# A nanobody against a Rhodococcus glyoxalase

The target is a glyoxalase from the Rhodococcus erythropolis group, possibly one domain of it: MAFDISALNPKQQEVVAFWQGYNVPGEWRLGATDERGATEVFMKGDGFEWSILIEPNGEMATQERRDGGEWETGIEI

The starting binder is a 120-residue nanobody: QVQLQESGGGSVQAGGSLRLSCVASGSSFRPFTMDWYRQAPGKQRELVAGISFVGTAKYGDFVKGRFTISRDNAKNTVYLQMDSLKPEDTAVYYCAALGLDENGRFSRYWGHGTQVTVSS

The site combines a helical stretch of the target, including Phe18, Trp19 and Tyr22, with strands carrying Trp50, Glu59, Ile75 and Ile77. All three binder CDR loops reach it. Numbering is sequential along each chain, not an antibody scheme.

All structures and binding outcomes here are computed, with no experiment behind them. Each variant is built on and compared with the baseline, the best design so far.

## CDR3 at the aromatic patch

L100Y replaces a CDR3 leucine that lies against target Trp19, Tyr22 and Trp50 and makes a backbone hydrogen bond to Tyr22. Within the binder, this change sharply decreases predicted affinity. No reliable pose emerges; tyrosine may be too bulky among these rings.

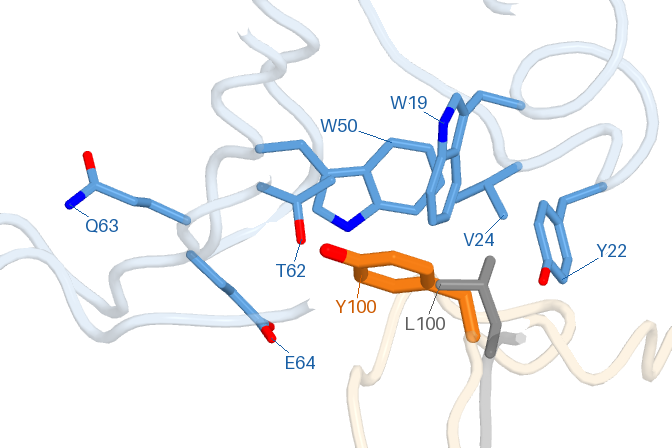
L100Y near target Trp19, Tyr22 and Trp50, with the old side chain gray, the new one orange and target residues blue. Here and below, any dashes link polar atoms that lie close in one sampled model; a bond that most other predictions lack is treated as absent in the text.

L100P+G104K changes that leucine and CDR3 Gly104, whose backbone hydrogen-bonds to target Trp50. For this binder, the pair is predicted to hinder binding severely. Placement is again uncertain. Proline constrains the backbone and lysine brings charge near aromatic rings, so either could be responsible.

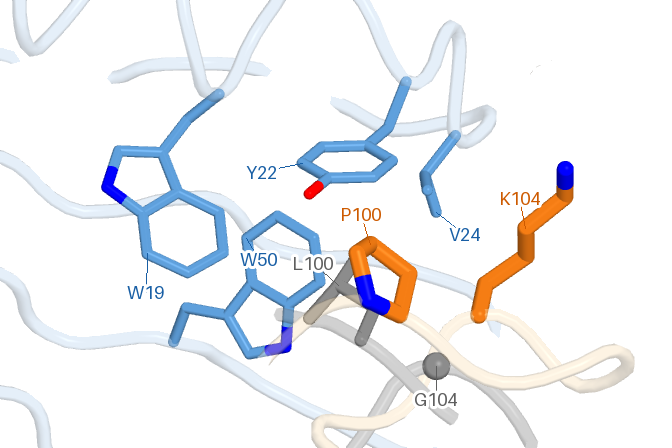
L100P+G104K near target Trp19, Tyr22, Val24 and Trp50.

## Across the three loops

F32A+T56V+G104V alters CDR1 Phe32, which touches target Val15, Phe18, Trp19, Met60 and Ile77; CDR2 Thr56, which meets target Glu59 and hydrogen-bonds to the Asn57 backbone; and Gly104. With these substitutions, the modelled binder ends up binding better and becomes the baseline. Ala32 keeps only target Phe18, Val56 meets target Gly58 and Glu59, and Val104 reaches target Val24 and Phe48, with a backbone hydrogen bond to Arg66. Binder Val54 also gains target Lys11. Removing the large ring may let the loops settle differently, but no substitution can be credited individually.

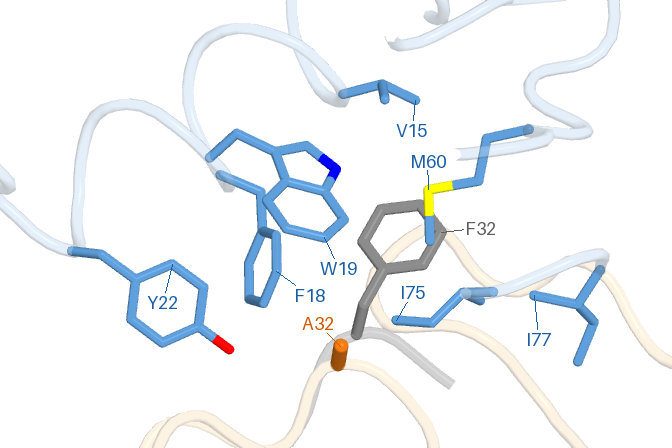
F32A near target Val15, Phe18, Trp19, Met60 and Ile77.

V56L+L100W enlarges Val56, beside target Gly58 and Glu59, and Leu100, now against target Tyr22 and Trp50. The change greatly decreases computed affinity. Leu56 adds target Asn57 and Trp100 adds target Trp19, but binder Val54 and Lys58 lose contacts. The extra bulk may lever CDR2 out of place.

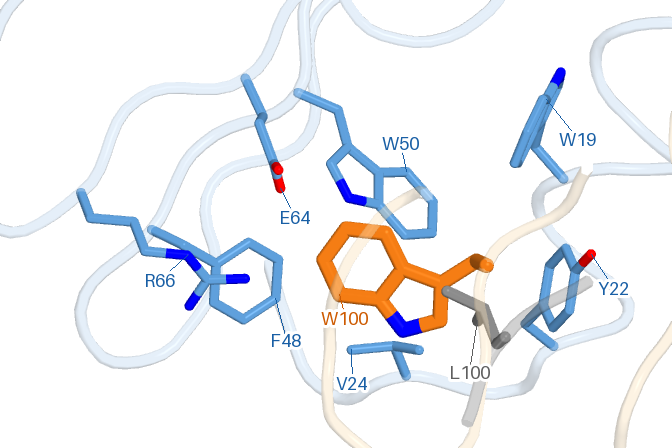
L100W near target Trp19, Tyr22 and Trp50.

## CDR1 and CDR2 along the strands and helix

T33I replaces a CDR1 threonine touching target Ile77. It is predicted to be roughly binding-neutral and is not kept. Ile33 reaches target Ile75 as well, but this added nonpolar contact brings no evident gain.

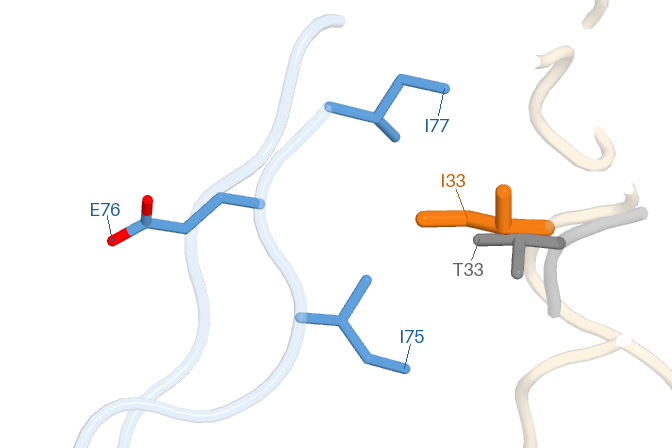
T33I near target Ile75, Glu76 and Ile77.

S52R+V54A changes two CDR2 residues: Ser52 touches target Ile77, while Val54 lies against target Lys11, Glu14, Val15 and Gly58 and makes a backbone hydrogen bond to Lys11. Here the binder is expected to bind far worse. Arg52 forms a salt bridge with target Glu59, but Ala54 has no lasting contact. An exposed charge pair may be poor compensation for losing the valine's fit.

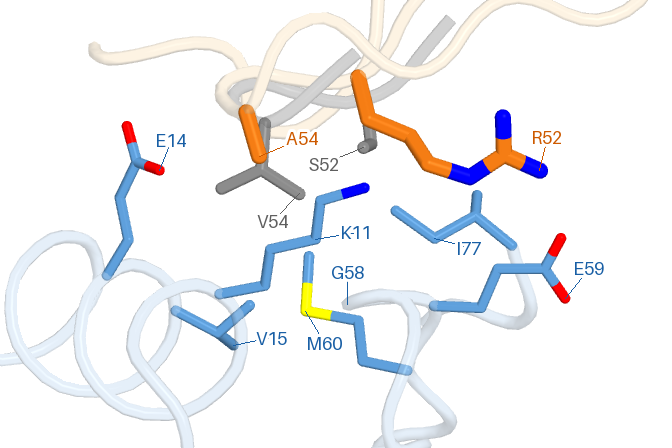
S52R+V54A near target Lys11, Glu14, Val15, Glu59 and Ile77.

R30V+V54H+L100V replaces Val54, Leu100 and CDR1 Arg30, which spans target Phe18, Gly21 and Tyr22 and hydrogen-bonds to the Phe18 backbone. Together they lower predicted affinity steeply. Val30 loses that bond, His54 keeps only target Gly58, and Val100 still meets the aromatic patch. A weaker hold on the helix is a plausible cause.

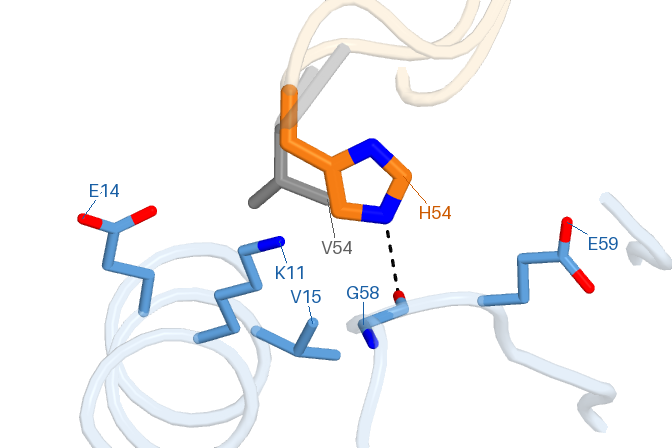
V54H near target Lys11, Glu14, Val15 and Gly58.

## Between the helix and the strands

F106Y adds a hydroxyl to a CDR3 ring touching target Trp19 and Ile75. For this binder, it strongly hinders modelled binding. Tyr106 keeps both partners, adds target Gly74 and hydrogen-bonds to target Thr62, while binder Val54 loses target Val15. The new bond may not repay the cost of fitting a longer, more polar side chain.

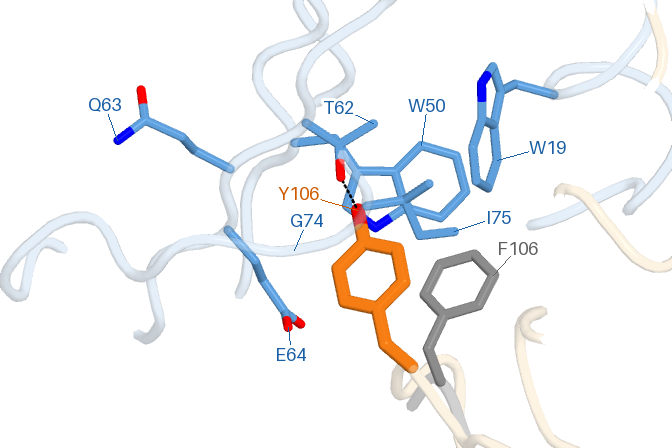
F106Y near target Trp19, Thr62, Gly74 and Ile75.

S52G+F53L+V54I changes Ser52 beside target Ile77, Phe53 against target Phe18, and Val54 at the helix. The binder ends up binding worse in the prediction. Gly52 only grazes Ile77, Leu53 keeps Phe18, and Ile54 keeps the valine's neighbours without the hydrogen bond to Lys11. Several small losses of fit may add up.

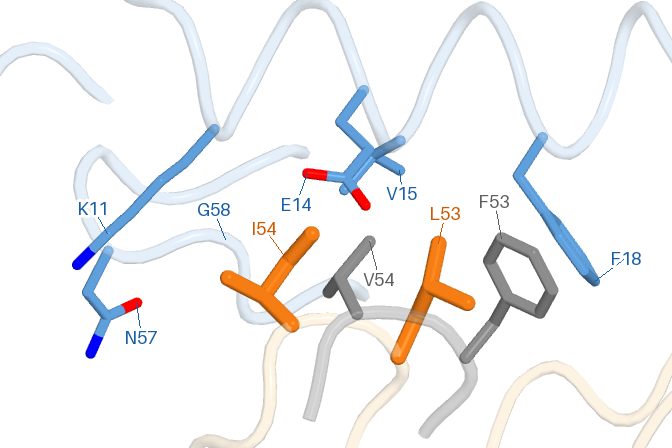
F53L+V54I near target Lys11, Glu14, Val15 and Phe18.

## The nonpolar face of CDR3

L98V+L100D+F106H replaces Leu98, which touches target Ile75, along with Leu100 and Phe106 at the aromatic patch. The change causes a large drop in computed affinity. The binder cannot be placed reliably, perhaps because a charge and a polar ring now face nonpolar surface.

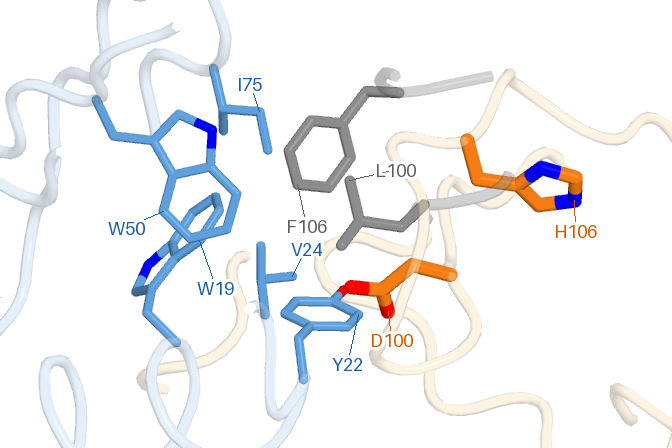
L100D+F106H laid onto the baseline pose, near target Trp19, Tyr22, Trp50 and Ile75.

L98M alone changes the leucine against target Ile75. It is predicted to help binding and joins the baseline. Met98 keeps that partner, and binder Phe106 regains target Trp50. A flexible, unbranched side chain may let CDR3 fit more closely.

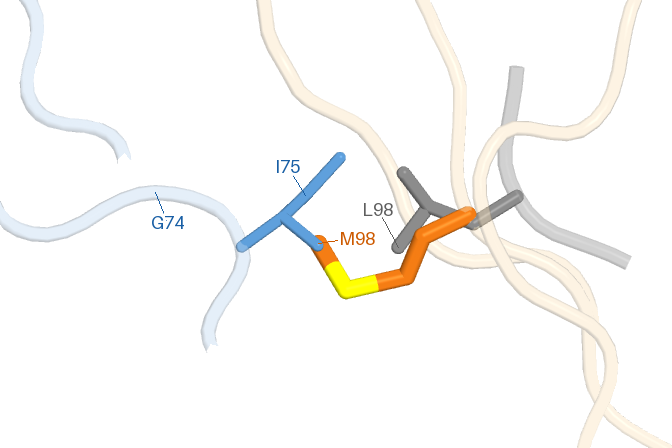
L98M near target Gly74 and Ile75.

L100Y returns on this baseline, where Leu100 touches target Tyr22 and Trp50. The modelled binder ends up binding much worse. The pose shifts, Tyr100 finds no stable partner, and binder Val104 loses target Phe48 and Trp50. Again the ring seems not to fit the leucine's space.

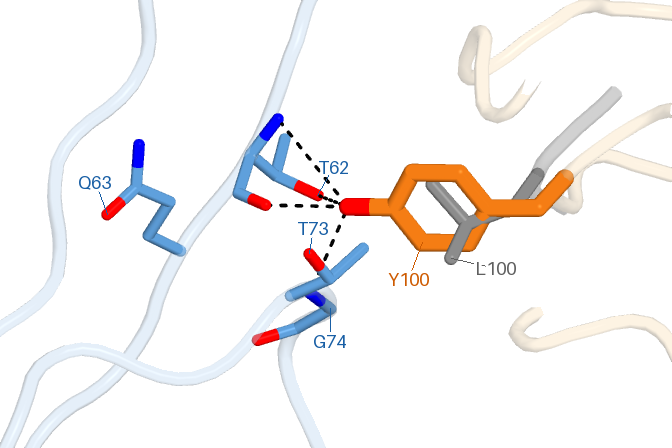
L100Y with the baseline laid onto the new pose, near target Thr62, Gln63, Thr73 and Gly74.

## The target's C-terminal strand and nearby surfaces

G50P+G99A replaces CDR2 Gly50, which skims target Ile77, and CDR3 Gly99, which skims target Tyr22 and Ile75. The change increases predicted affinity and is carried forward. Pro50 rests against Ile77, binder Val56 reaches it too, and binder Lys58 trades contacts at the target's C-terminus for a salt bridge with Glu59. Ala99 makes little contact. Better coverage of Ile77 or stiffer loops could explain the gain.

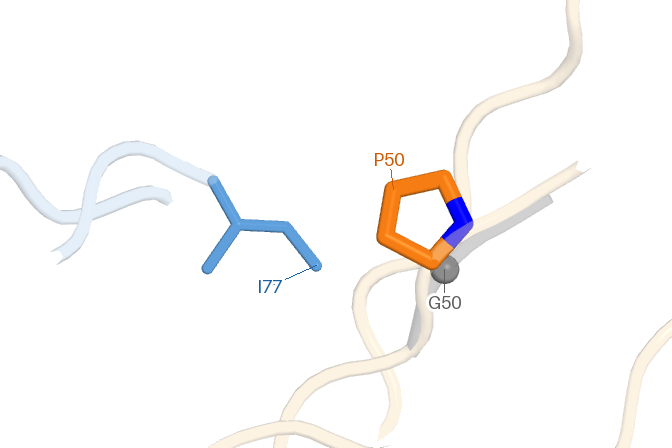
G50P beside target Ile77.

T33Y+V104Y replaces Thr33, on target Ile77, and Val104, which touches target Val24, Phe48 and Trp50. The pair is expected to hinder binding. Tyr33 contacts target Met60 and Ile75 instead, and Tyr104's backbone bonds to target Trp50 rather than Arg66. Binder Ser52 and Val56 both lose Ile77, suggesting that the larger rings disturb the fit there.

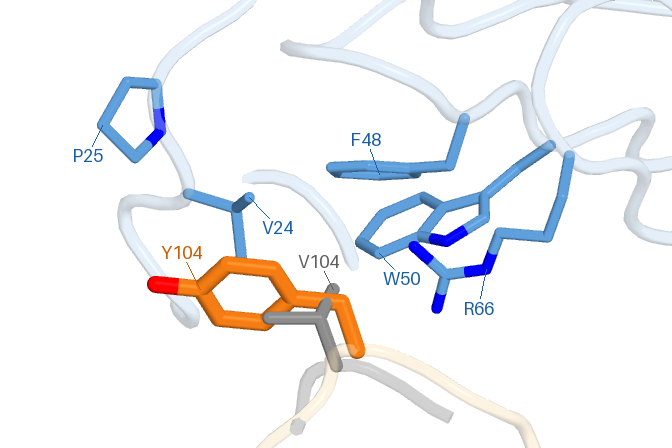
V104Y near target Val24, Phe48, Trp50 and Arg66.

V56Y replaces a valine against target Gly58, Glu59 and Ile77. As for this variant, the computed binding ends up worse. Tyr56 hydrogen-bonds to Glu59, keeps Ile77 and exchanges Gly58 for Asn57. The contacts do not clearly explain the decline.

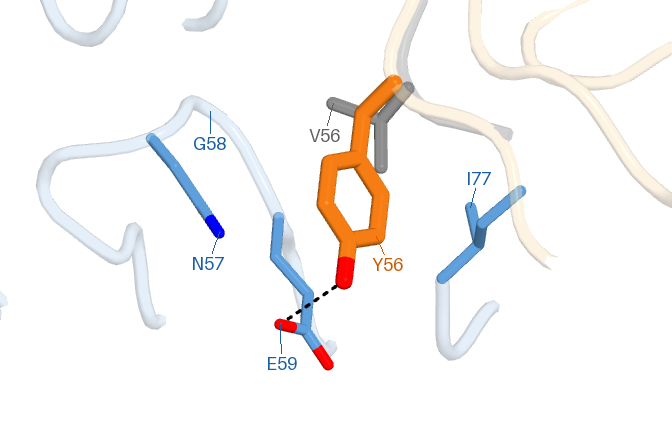
V56Y near target Asn57, Gly58, Glu59 and Ile77.

F106L shrinks a side chain now touching target Trp19, Thr62, Glu64 and Gly74. It increases predicted affinity and enters the baseline. Leu106 touches only target Gly74 and Ile75, and binder Thr33 gains Ile75. Together with F106Y, this suggests a tight space suited to a smaller nonpolar residue.

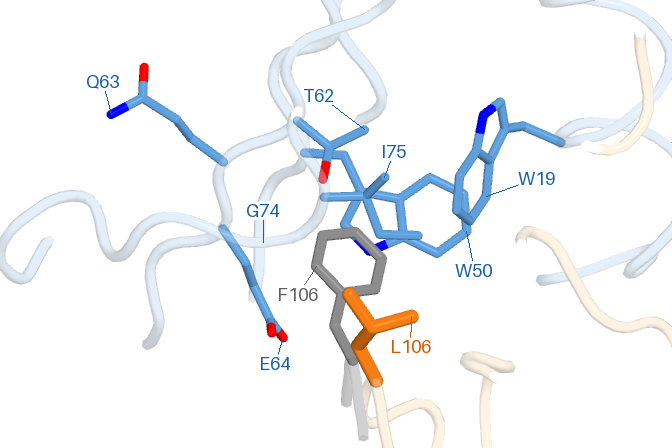
F106L near target Trp19, Thr62, Gly74 and Ile75.

P31I+L100K changes CDR1 Pro31, which brushes target Phe18, and Leu100, against target Tyr22 and Trp50. The pair is predicted to hinder binding greatly. In a different pose, Ile31 grazes target Ile77 and Lys100 hydrogen-bonds to the backbones of target Gly58 and Ile77. The aromatic patch probably accommodates the charge poorly, though P31I may contribute.

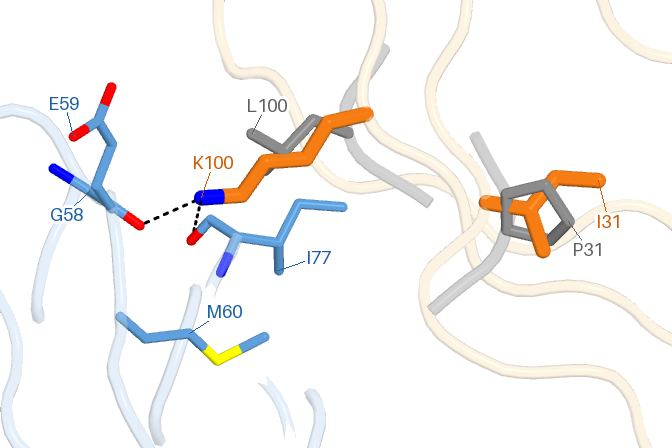
P31I+L100K with the baseline laid onto the new pose, near target Gly58, Glu59, Met60 and Ile77.

## What the target wants

The best design carries F32A+G50P+T56V+L98M+G99A+G104V+F106L. It has a confidently modelled interface and is predicted to bind far better than the start.

Its sequence is: QVQLQESGGGSVQAGGSLRLSCVASGSSFRPATMDWYRQAPGKQRELVAPISFVGVAKYGDFVKGRFTISRDNAKNTVYLQMDSLKPEDTAVYYCAAMALDENVRLSRYWGHGTQVTVSS

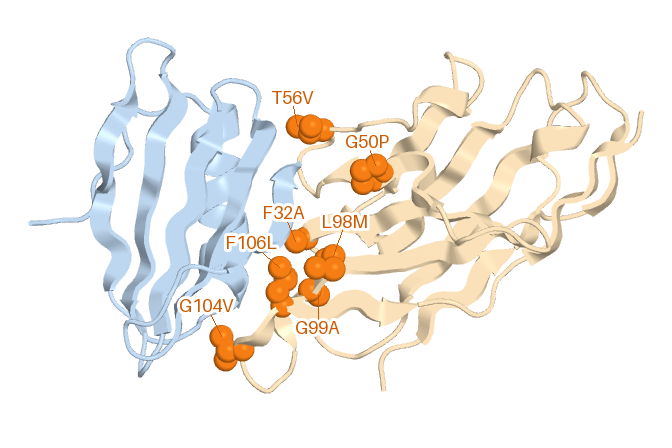
The final complex, with the target pale blue, the binder pale orange and side chains that differ from the start as orange spheres.

The predictions favor modest nonpolar side chains that fit without displacing their neighbours. Binder Leu100 belongs against target Tyr22 and Trp50: every variant replacing it fares far worse, although only tyrosine is tried alone. At target Ile75, the single substitutions favor flexible methionine at binder position 98 and leucine at 106.

On the target's helix, the favored design keeps Arg30 for hydrogen bonding, Phe53 against Phe18 and Val54 beside Lys11 and Val15, with a small Ala32. Binder Pro50, Ser52 and Val56 cover target Ile77, Lys58 pairs with target Glu59, and Val104 meets target Val24 and Phe48. Support for these choices comes mostly from combined substitutions or contacts alone.

The predictions discourage tyrosine at binder positions 56, 100 and 106 and, less directly, charges facing the aromatic patch. An added hydrogen bond or salt bridge is no guarantee of better modelled binding, particularly when it costs the existing fit.